# Editing a minibinder against a Lysobacter DUF4426 domain-containing protein

Target sequence: MGSATTRMTFIARTAGALLGLAMLAGCDGGLPPVSTPVDAPTEAVSTVGDATVRASVVTTGSLGQAVADRYGIERGDDIVMLLVGLRRGEGADEVSVPARITATASDLRGQRHSIEMRELQSGELLDYVGTLQVDMPETLRFEVQIVREDGSSERMEFTREFSRR

Starting binder sequence: QRRSQGDVFDSELVVYLRFIANAIKKNDEDLPDFIDDVVDFLKEKNLDIEEFREALLDYAEDNGYIEAAEKFIDALEKRLQ

A model of the two together, with the target as the first chain:
């Protein structure tokens, strides 16, 4: 004989938003989810018109040989790579969006370094990649200007720290 | 001794996921070589395959590659057996 299943309340008859908020605020929120510290974002995200733009930065020494060879990237622990891509749509209908990308990095001494961006075409997918050789350790503030063919534009700014390897 | 941050979503993982996701989306003929790269990456970062699976599937869901990503993960898991 099954024990009491009378704990099923009339939740479906109440405004579901309240129950959803309670679950979000209550029991599962006590355990830290896969939330990252705010001061160490892994990827910068913004929008330009109907496209999402994502910018990421790593040392190229962290790339595997097949990936680096496939995309013509020189590997090095003193080489910083900026990767930018624009995408529009969702799921199977997602497409790459072309843009003019200009980027600079400023060090802690205030010196600005231009990052030459090139297209990285892979089938129908399009990204933009640039590299900069850096004396590690270093902190760099990136400024990325994105201009689409229709004239819509966005400016992204973010800071990244690089340790010596 | 290198100290891991314990953070699955560090910048290196995200960029790596982006390159792999692009290769998966276009069904790149070099995907088998990328599997070898991922094996080496997981070992170097001391990441469990389940952590990589979770990160890749979250990224693929947001960018519409979920079925192809599951196929890649299946191949990766066989390689790690």
């Amino acid at each position: 004989m099954g024990s009491a299943t009378t704990r099923m309340t009339f939740i479906a008859r109440t405004a579901g938003a309240l129950l959803g908020l309670a679950m979000l605020a209550g029991c599962d929120g006590g355990l830290p989810p896969v939330s990252t510290p705010v001061d160490a974002p892994t990827e910068a995200v913004s929008t330009v018109g109907d496209a999402t733009v994502r910018a990421s930065v790593v040392t190229t020494g962290s790339l595997g040989q097949a990936v680096a060879d496939r995309y013509g990237i020189e590997r090095g622990d003193d080489i910083v790579m900026l990767l930018v891509g624009l995408r529009r749509g969702e799921g199977a209908d997602e497409v790459s969006v072309p843009a003019r990308i200009t980027a600079t990095a400023s060090d802690l001494r205030g010196q600005r370094h231009s990052i030459e961006m090139r297209e990285l075409q892979s089938g129908e997918l399009l990204d933009y990649v640039g590299t900069l050789q850096v004396d590690m350790p270093e902190t760099l503030r990136f400024e990325v200007q994105i201009v689409r063919e229709d004239g819509s534009s966005e400016r992204m700014e973010f800071t990244r720290e690089f340790s010596r390897r | 001794q290198r100290r891991s941050q314990g953070d699955v979503f560090d910048s290196e993982l995200v960029v790596y996921l982006r390159f792999i996701a692009n290769a998966i989306k276009k069904n790149d003929e070099d995907l088998p070589d990328f599997i070898d790269d991922v094996v080496d990456f997981l070992k170097e970062k001391n990441l469990d395959i389940e952590e990589f699976r979770e990160a890749l599937l979250d990224y693929a869901e947001d960018n519409g590659y979920i079925e192809a990503a599951e196929k890649f993960i299946d191949a990766l898991e066989k390689r790690l057996q």

All structures and binding effects described here are computed predictions rather than experimental measurements.

## 1. Glu12Gln

Q: Binder Glu12, on helix 2, rests against target Ser62. What happens when it becomes glutamine?

A: The edit is predicted to be very helpful. The binder shifts, its Gln12 backbone hydrogen-bonds to target Ser62, and its Tyr16 and Phe41 gain contacts nearby. Removing the negative charge may allow this fit. This design becomes the parent sequence, the base for further edits until one improves on it.

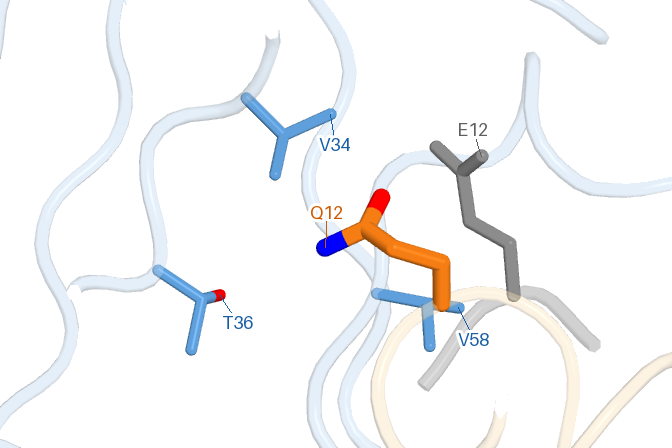
Glu12Gln beside target Val34, Thr36 and Val58, with the old side chain gray, the new one orange and target residues blue. These views use one predicted model apiece and draw its polar contacts as dashes; the text follows the consensus of the predictions, so the two can differ.

## 2. Lys45Glu

Q: Binder Lys45, on helix 3, forms a salt bridge with target Asp77 and hydrogen-bonds to the Gly61 backbone, near Arg75. What does reversing its charge do?

A: It is predicted to be very harmful. Glu45 holds no lasting contact and the binder moves, probably because an acid cannot pair with target Asp77.

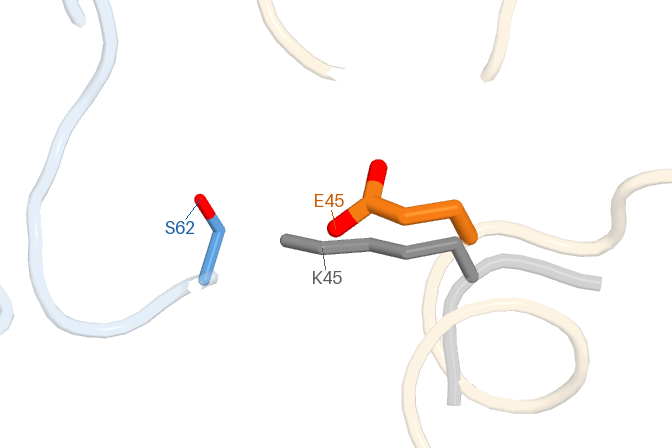
Lys45Glu beside target Ser62.

## 3. Leu31Phe

Q: Binder Leu31, on helix 3, has no consistent contact with the target. How does phenylalanine fare here?

A: The prediction is very harmful, with no reliable placement of the binder. Target contacts do not explain this, though the larger ring might disturb the binder's own fold.

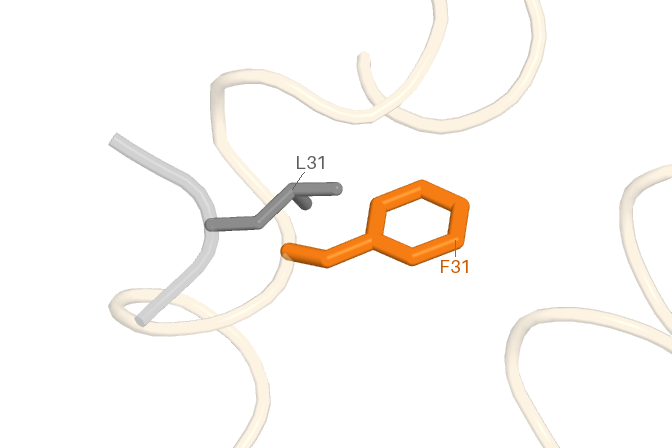
Leu31Phe, with no target residue near enough to draw.

## 4. Asn22Thr

Q: Binder Asn22, on helix 2, hydrogen-bonds to target Ser122 and touches Leu125. What follows from threonine?

A: Threonine is predicted to be very harmful, leaving the bound arrangement uncertain. Its short, branched side chain may miss target Ser122 or strain the helix.

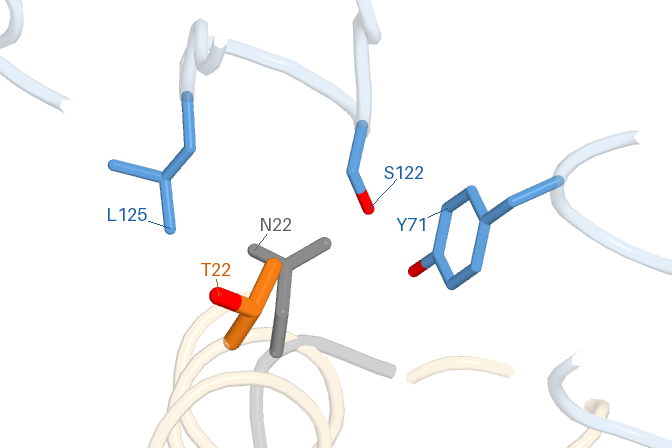
Asn22Thr with target Tyr71, Ser122 and Leu125.

## 5. Asn22His

Q: What if binder Asn22, with those same contacts to target Ser122 and Leu125, becomes histidine?

A: This edit is predicted to be helpful. His22 nestles among target Tyr71, Leu120, Gln121, Ser122, Leu125 and Leu126, hydrogen-bonding to Ser122 and Asp127. The binder shifts and its Gln12 loses its hydrogen bond, but a polar ring seems to fill this partly oily, partly polar pocket better. The parent sequence now carries Glu12Gln and Asn22His.

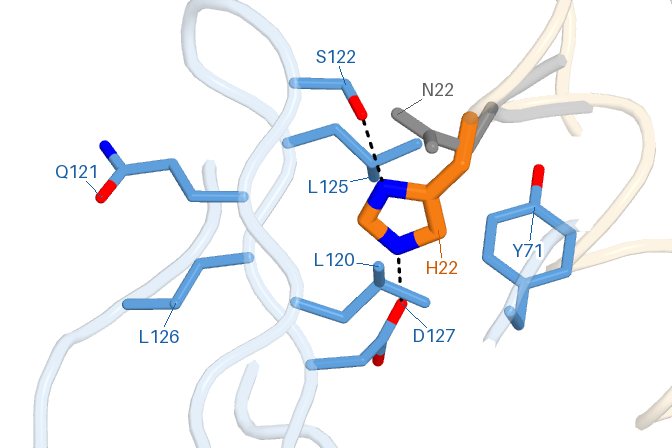
Asn22His among target Tyr71, Leu120, Ser122, Leu125 and Asp127.

## 6. Phe19Leu

Q: Binder Phe19, on helix 2, lies against target Val67, Tyr71, Ile73, Met81 and Leu120. How does leucine compare?

A: Leucine is predicted to be very harmful. Of those target partners it keeps only Val67 and Tyr71, and the binder shifts. This hydrophobic pocket apparently needs the reach of the ring.

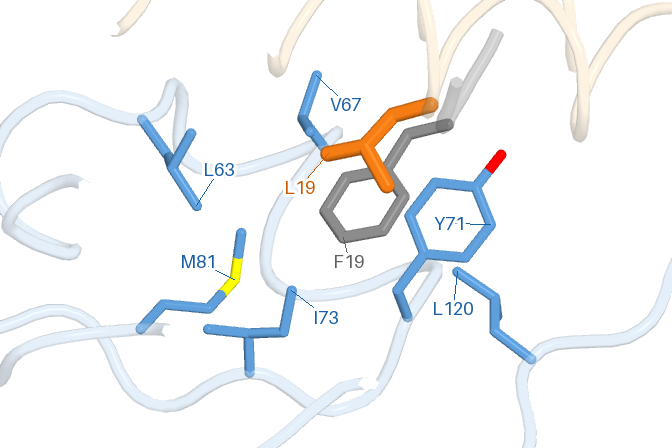
Phe19Leu with target Val67, Tyr71, Ile73, Met81 and Leu120.

## 7. Arg18Trp

Q: Binder Arg18, on helix 2, touches target Leu83 and sits near the similarly charged Arg87. What does tryptophan do?

A: The predicted effect is very harmful. Trp18 meets target Arg54, Leu83, Val84, Gly85 and Asp127, but binder Asp7 and Val8 lose contacts. The bulky ring may push the binder out of position.

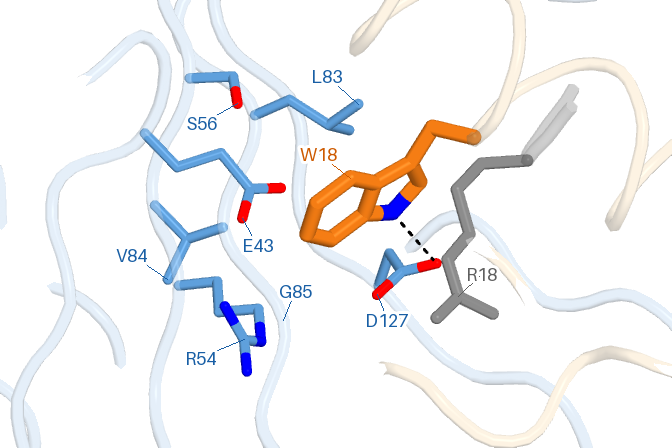
Arg18Trp with target Arg54, Leu83, Val84, Gly85 and Asp127.

## 8. Asp37Ser

Q: Binder Asp37, on helix 3, touches target Gly64 and hydrogen-bonds to the backbone of Ala66 and Val67. What changes with serine?

A: The swap is predicted to be very harmful. Ser37 only grazes target Ala66 and Val67, and both bonds disappear. Aspartate probably caps the exposed backbone NH groups at the start of this target helix, a job less suited to short, neutral serine.

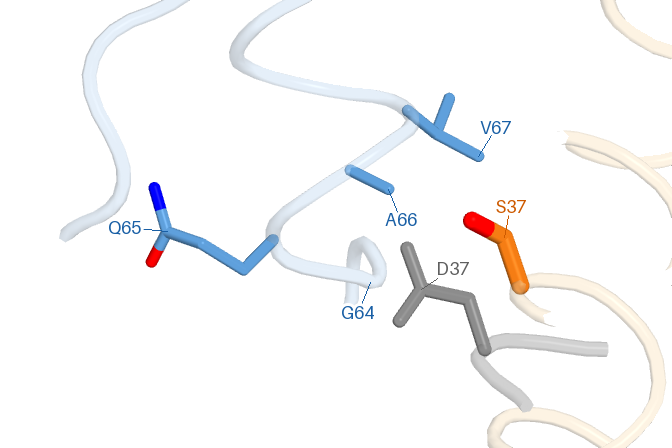
Asp37Ser with target Gly64, Gln65, Ala66 and Val67.

## 9. Gln12Asn

Q: Binder Gln12 now only brushes target Val58 and Ser62. What comes of shortening it to asparagine?

A: This is predicted to be harmless, without a gain, so the parent sequence keeps glutamine. Asn12 contacts target Val58 and hydrogen-bonds to Ser62. Either neutral amide seems suitable.

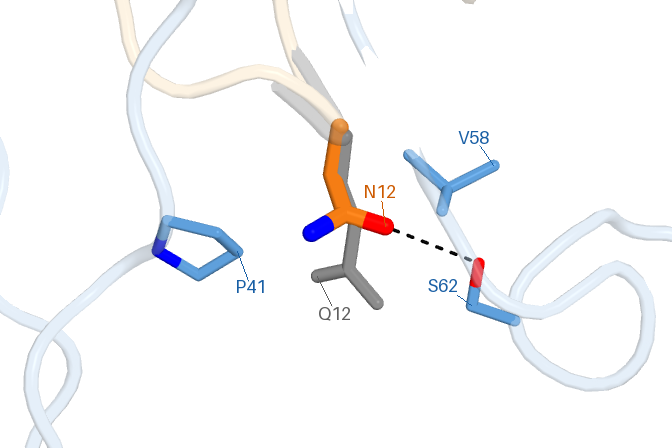
Gln12Asn with target Pro41, Val58 and Ser62.

## 10. Gln1Glu

Q: Gln1, at the binder's tip, has no regular partner on the target. What does glutamate bring?

A: The edit is predicted to be neutral and is not kept. Glu1 forms a salt bridge with target Arg7, but a charge pair at a chain end may be too mobile to matter.

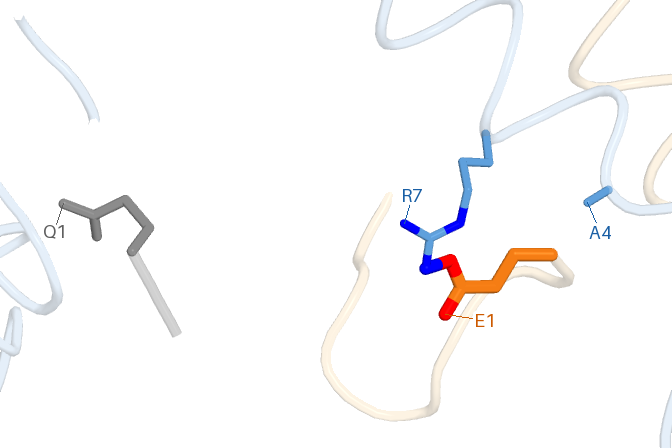
Gln1Glu with target Ala4 and Arg7.

## 11. Phe34Trp

Q: Binder Phe34, on helix 3, sits against target Ala66, Val67, Arg70 and Tyr71. How does a larger ring fare?

A: Tryptophan is predicted to be very harmful. It keeps those partners, but binder Ser11 loses its hydrogen bond to target Ser56, and binder Asp37 its packing against target Val67. The added bulk may loosen the fit elsewhere.

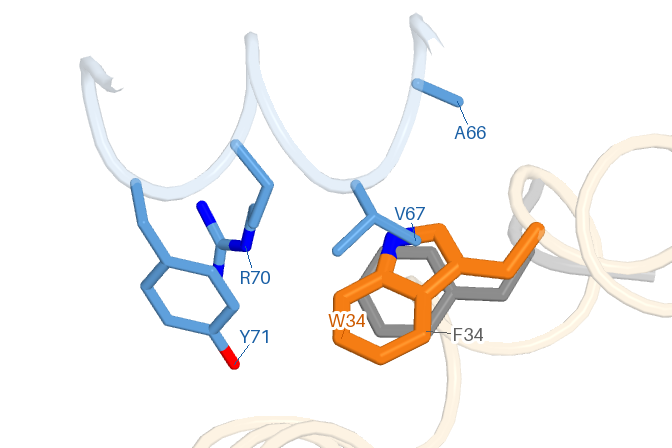
Phe34Trp with target Ala66, Val67, Arg70 and Tyr71.

## 12. Ala21Asn

Q: Binder Ala21, on helix 2, just reaches target Leu125. What is the effect of asparagine?

A: A very harmful effect is predicted. Asn21 settles against target Leu125, while the binder shifts and its Asp7 and Val8 lose contacts. Asparagine favors helices poorly, and its polarity may not suit an oily neighbor.

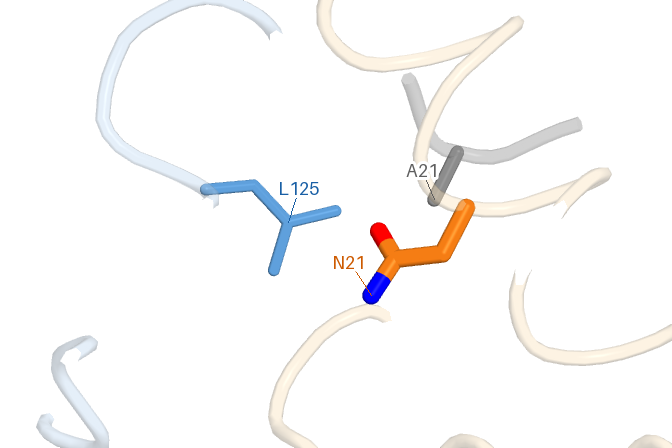
Ala21Asn beside target Leu125.

## 13. Glu44Arg

Q: Binder Glu44, on helix 3, has a glancing contact with target Arg165. What happens with the opposite charge?

A: The reversal is predicted to be harmless, and the parent sequence stands. Arg44 hydrogen-bonds to the backbone of target Ser62, perhaps too near the interface's edge to count.

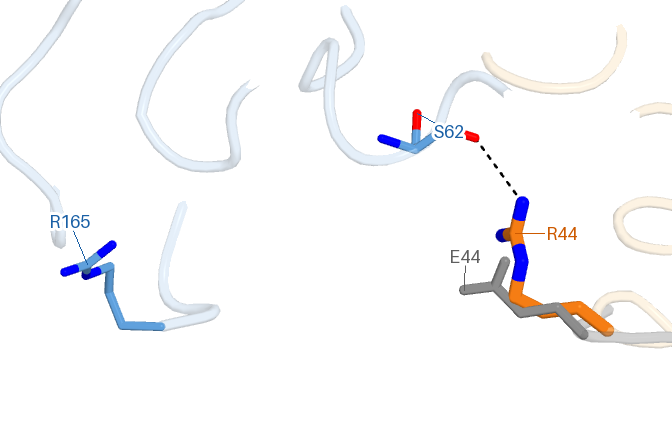
Glu44Arg with target Ser62 and Arg165.

## 14. Ala21Leu

Q: What if binder Ala21, lightly touching target Leu125, becomes leucine?

A: Little change is predicted, so alanine stays. Leu21 still only skims target Leu125, although the binder moves and gains contacts with target Gly123 and Glu124. Size alone is thus unlikely to explain the asparagine result.

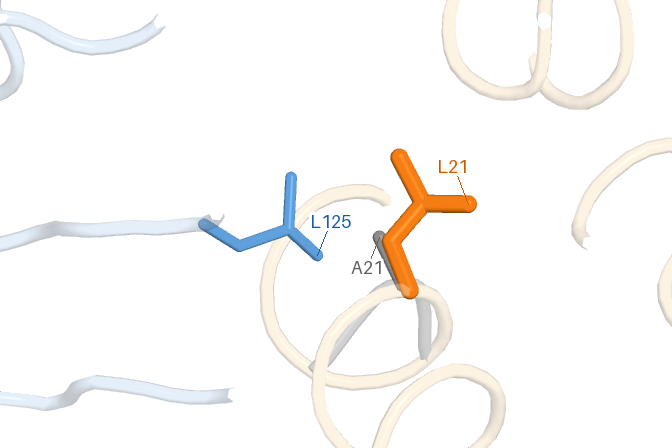
Ala21Leu beside target Leu125.

## 15. Phe34His

Q: How does histidine serve in place of binder Phe34, against target Ala66, Val67, Arg70 and Tyr71?

A: It is predicted to be harmful. His34 hydrogen-bonds to target Tyr71 and keeps Val67, but loses Ala66 and Arg70. Together with the tryptophan result, this suggests a site matched to phenylalanine's size and nonpolar face.

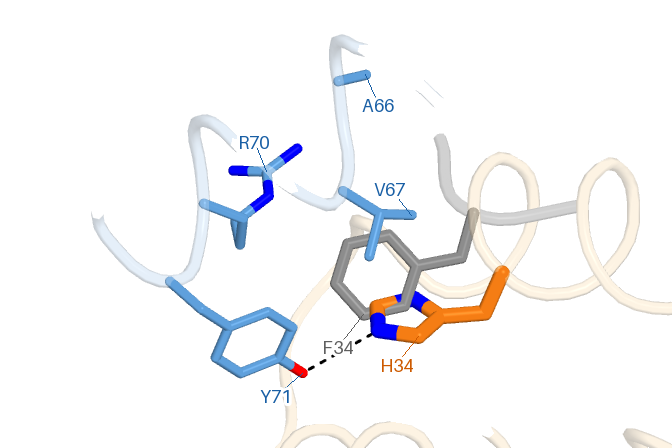
Phe34His with target Ala66, Val67, Arg70 and Tyr71.

## 16. Glu44Asp

Q: Binder Glu44 scarcely meets target Arg165. What does a shorter acid do?

A: Aspartate is predicted to be harmless and is not adopted. It makes no persistent target contact, which supports the view that this position contributes little.

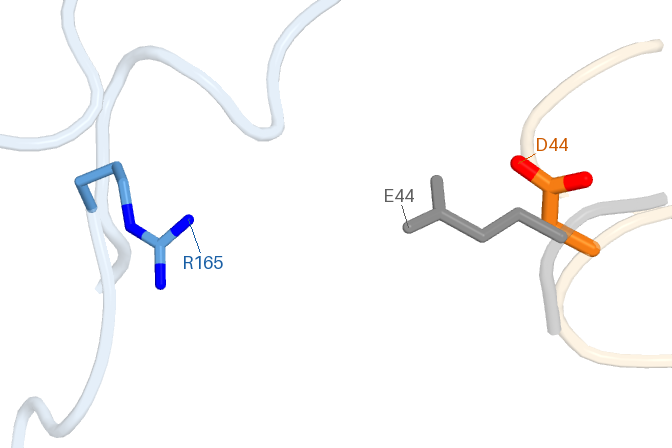
Glu44Asp beside target Arg165.

## 17. Asp7Tyr

Q: Binder Asp7, on helix 1, hydrogen-bonds through its own backbone to target Arg54. What follows from tyrosine?

A: The prediction is essentially unchanged, and the parent sequence keeps aspartate. Tyr7 has no stable target contact, so that bond appears dispensable.

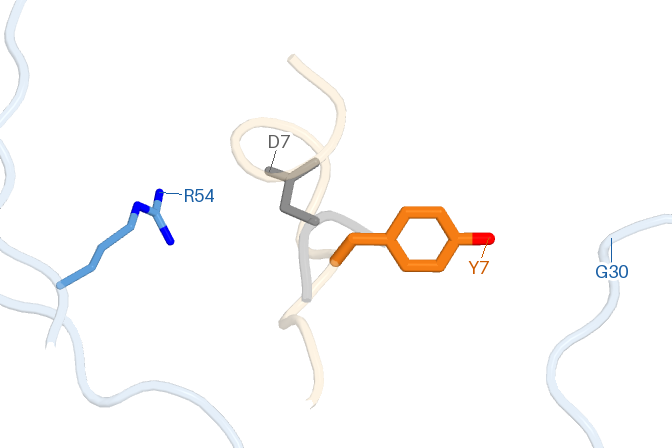
Asp7Tyr with target Gly30 and Arg54.

## 18. Asp28Glu

Q: Binder Asp28, in a loop, forms a salt bridge with target Arg70. What does a longer acid do?

A: Lengthening it is predicted to be harmful. Glu28 keeps the bridge, but the binder shifts and its Val8 leaves target Glu43. The extra carbon may alter the spacing, though the local contacts give no clear explanation.

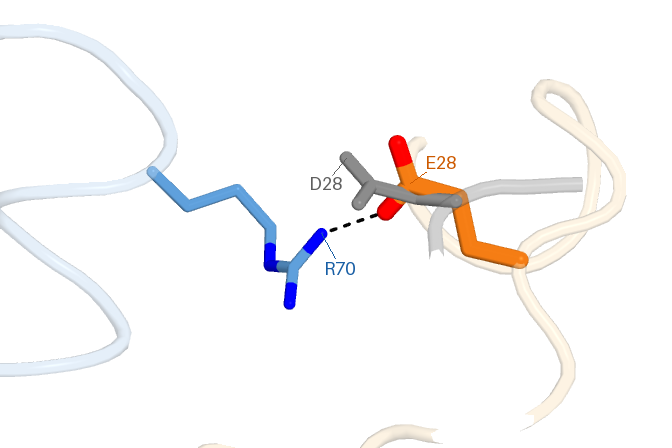
Asp28Glu beside target Arg70.

## What this target wants from a binder

The best design carries Glu12Gln and Asn22His. It is predicted to be far better than the starting binder, with a confidently modelled interface.

Final sequence: QRRSQGDVFDSQLVVYLRFIAHAIKKNDEDLPDFIDDVVDFLKEKNLDIEEFREALLDYAEDNGYIEAAEKFIDALEKRLQ

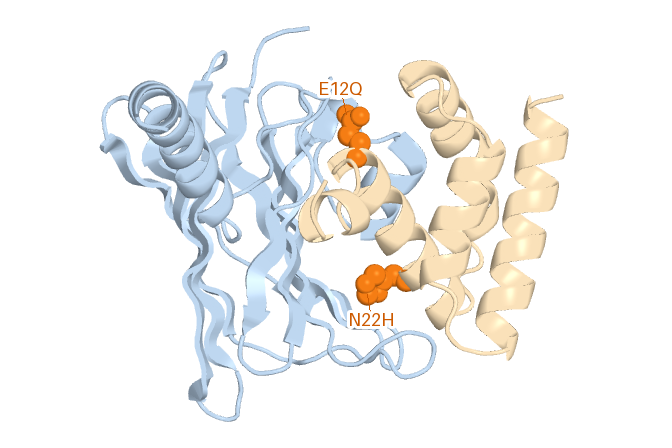
The final complex, with the target pale blue, the binder pale orange, and binder Gln12 and His22 as orange spheres.

The predictions favor three well-fitted rings on the binder. Phe19 fills the hydrophobic pocket around target Ile73, Met81 and Leu120, and Phe34 covers target Val67 and Tyr71. His22 combines packing with hydrogen bonds to target Ser122 and Asp127.

Around these rings, they favor short acids: binder Asp37 at the backbone of target Ala66 and Val67, and binder Asp28 at target Arg70. They also prefer a neutral amide at binder position 12, and lysine over glutamate at 45. Binder positions 1, 7 and 44 tolerate the edits tried.

On the binder, the predictions argue against shrinking Phe19 or Asp37, resizing Phe34, lengthening Asp28, adding large rings at 18 or 31, and placing asparagine at 21 or threonine at 22.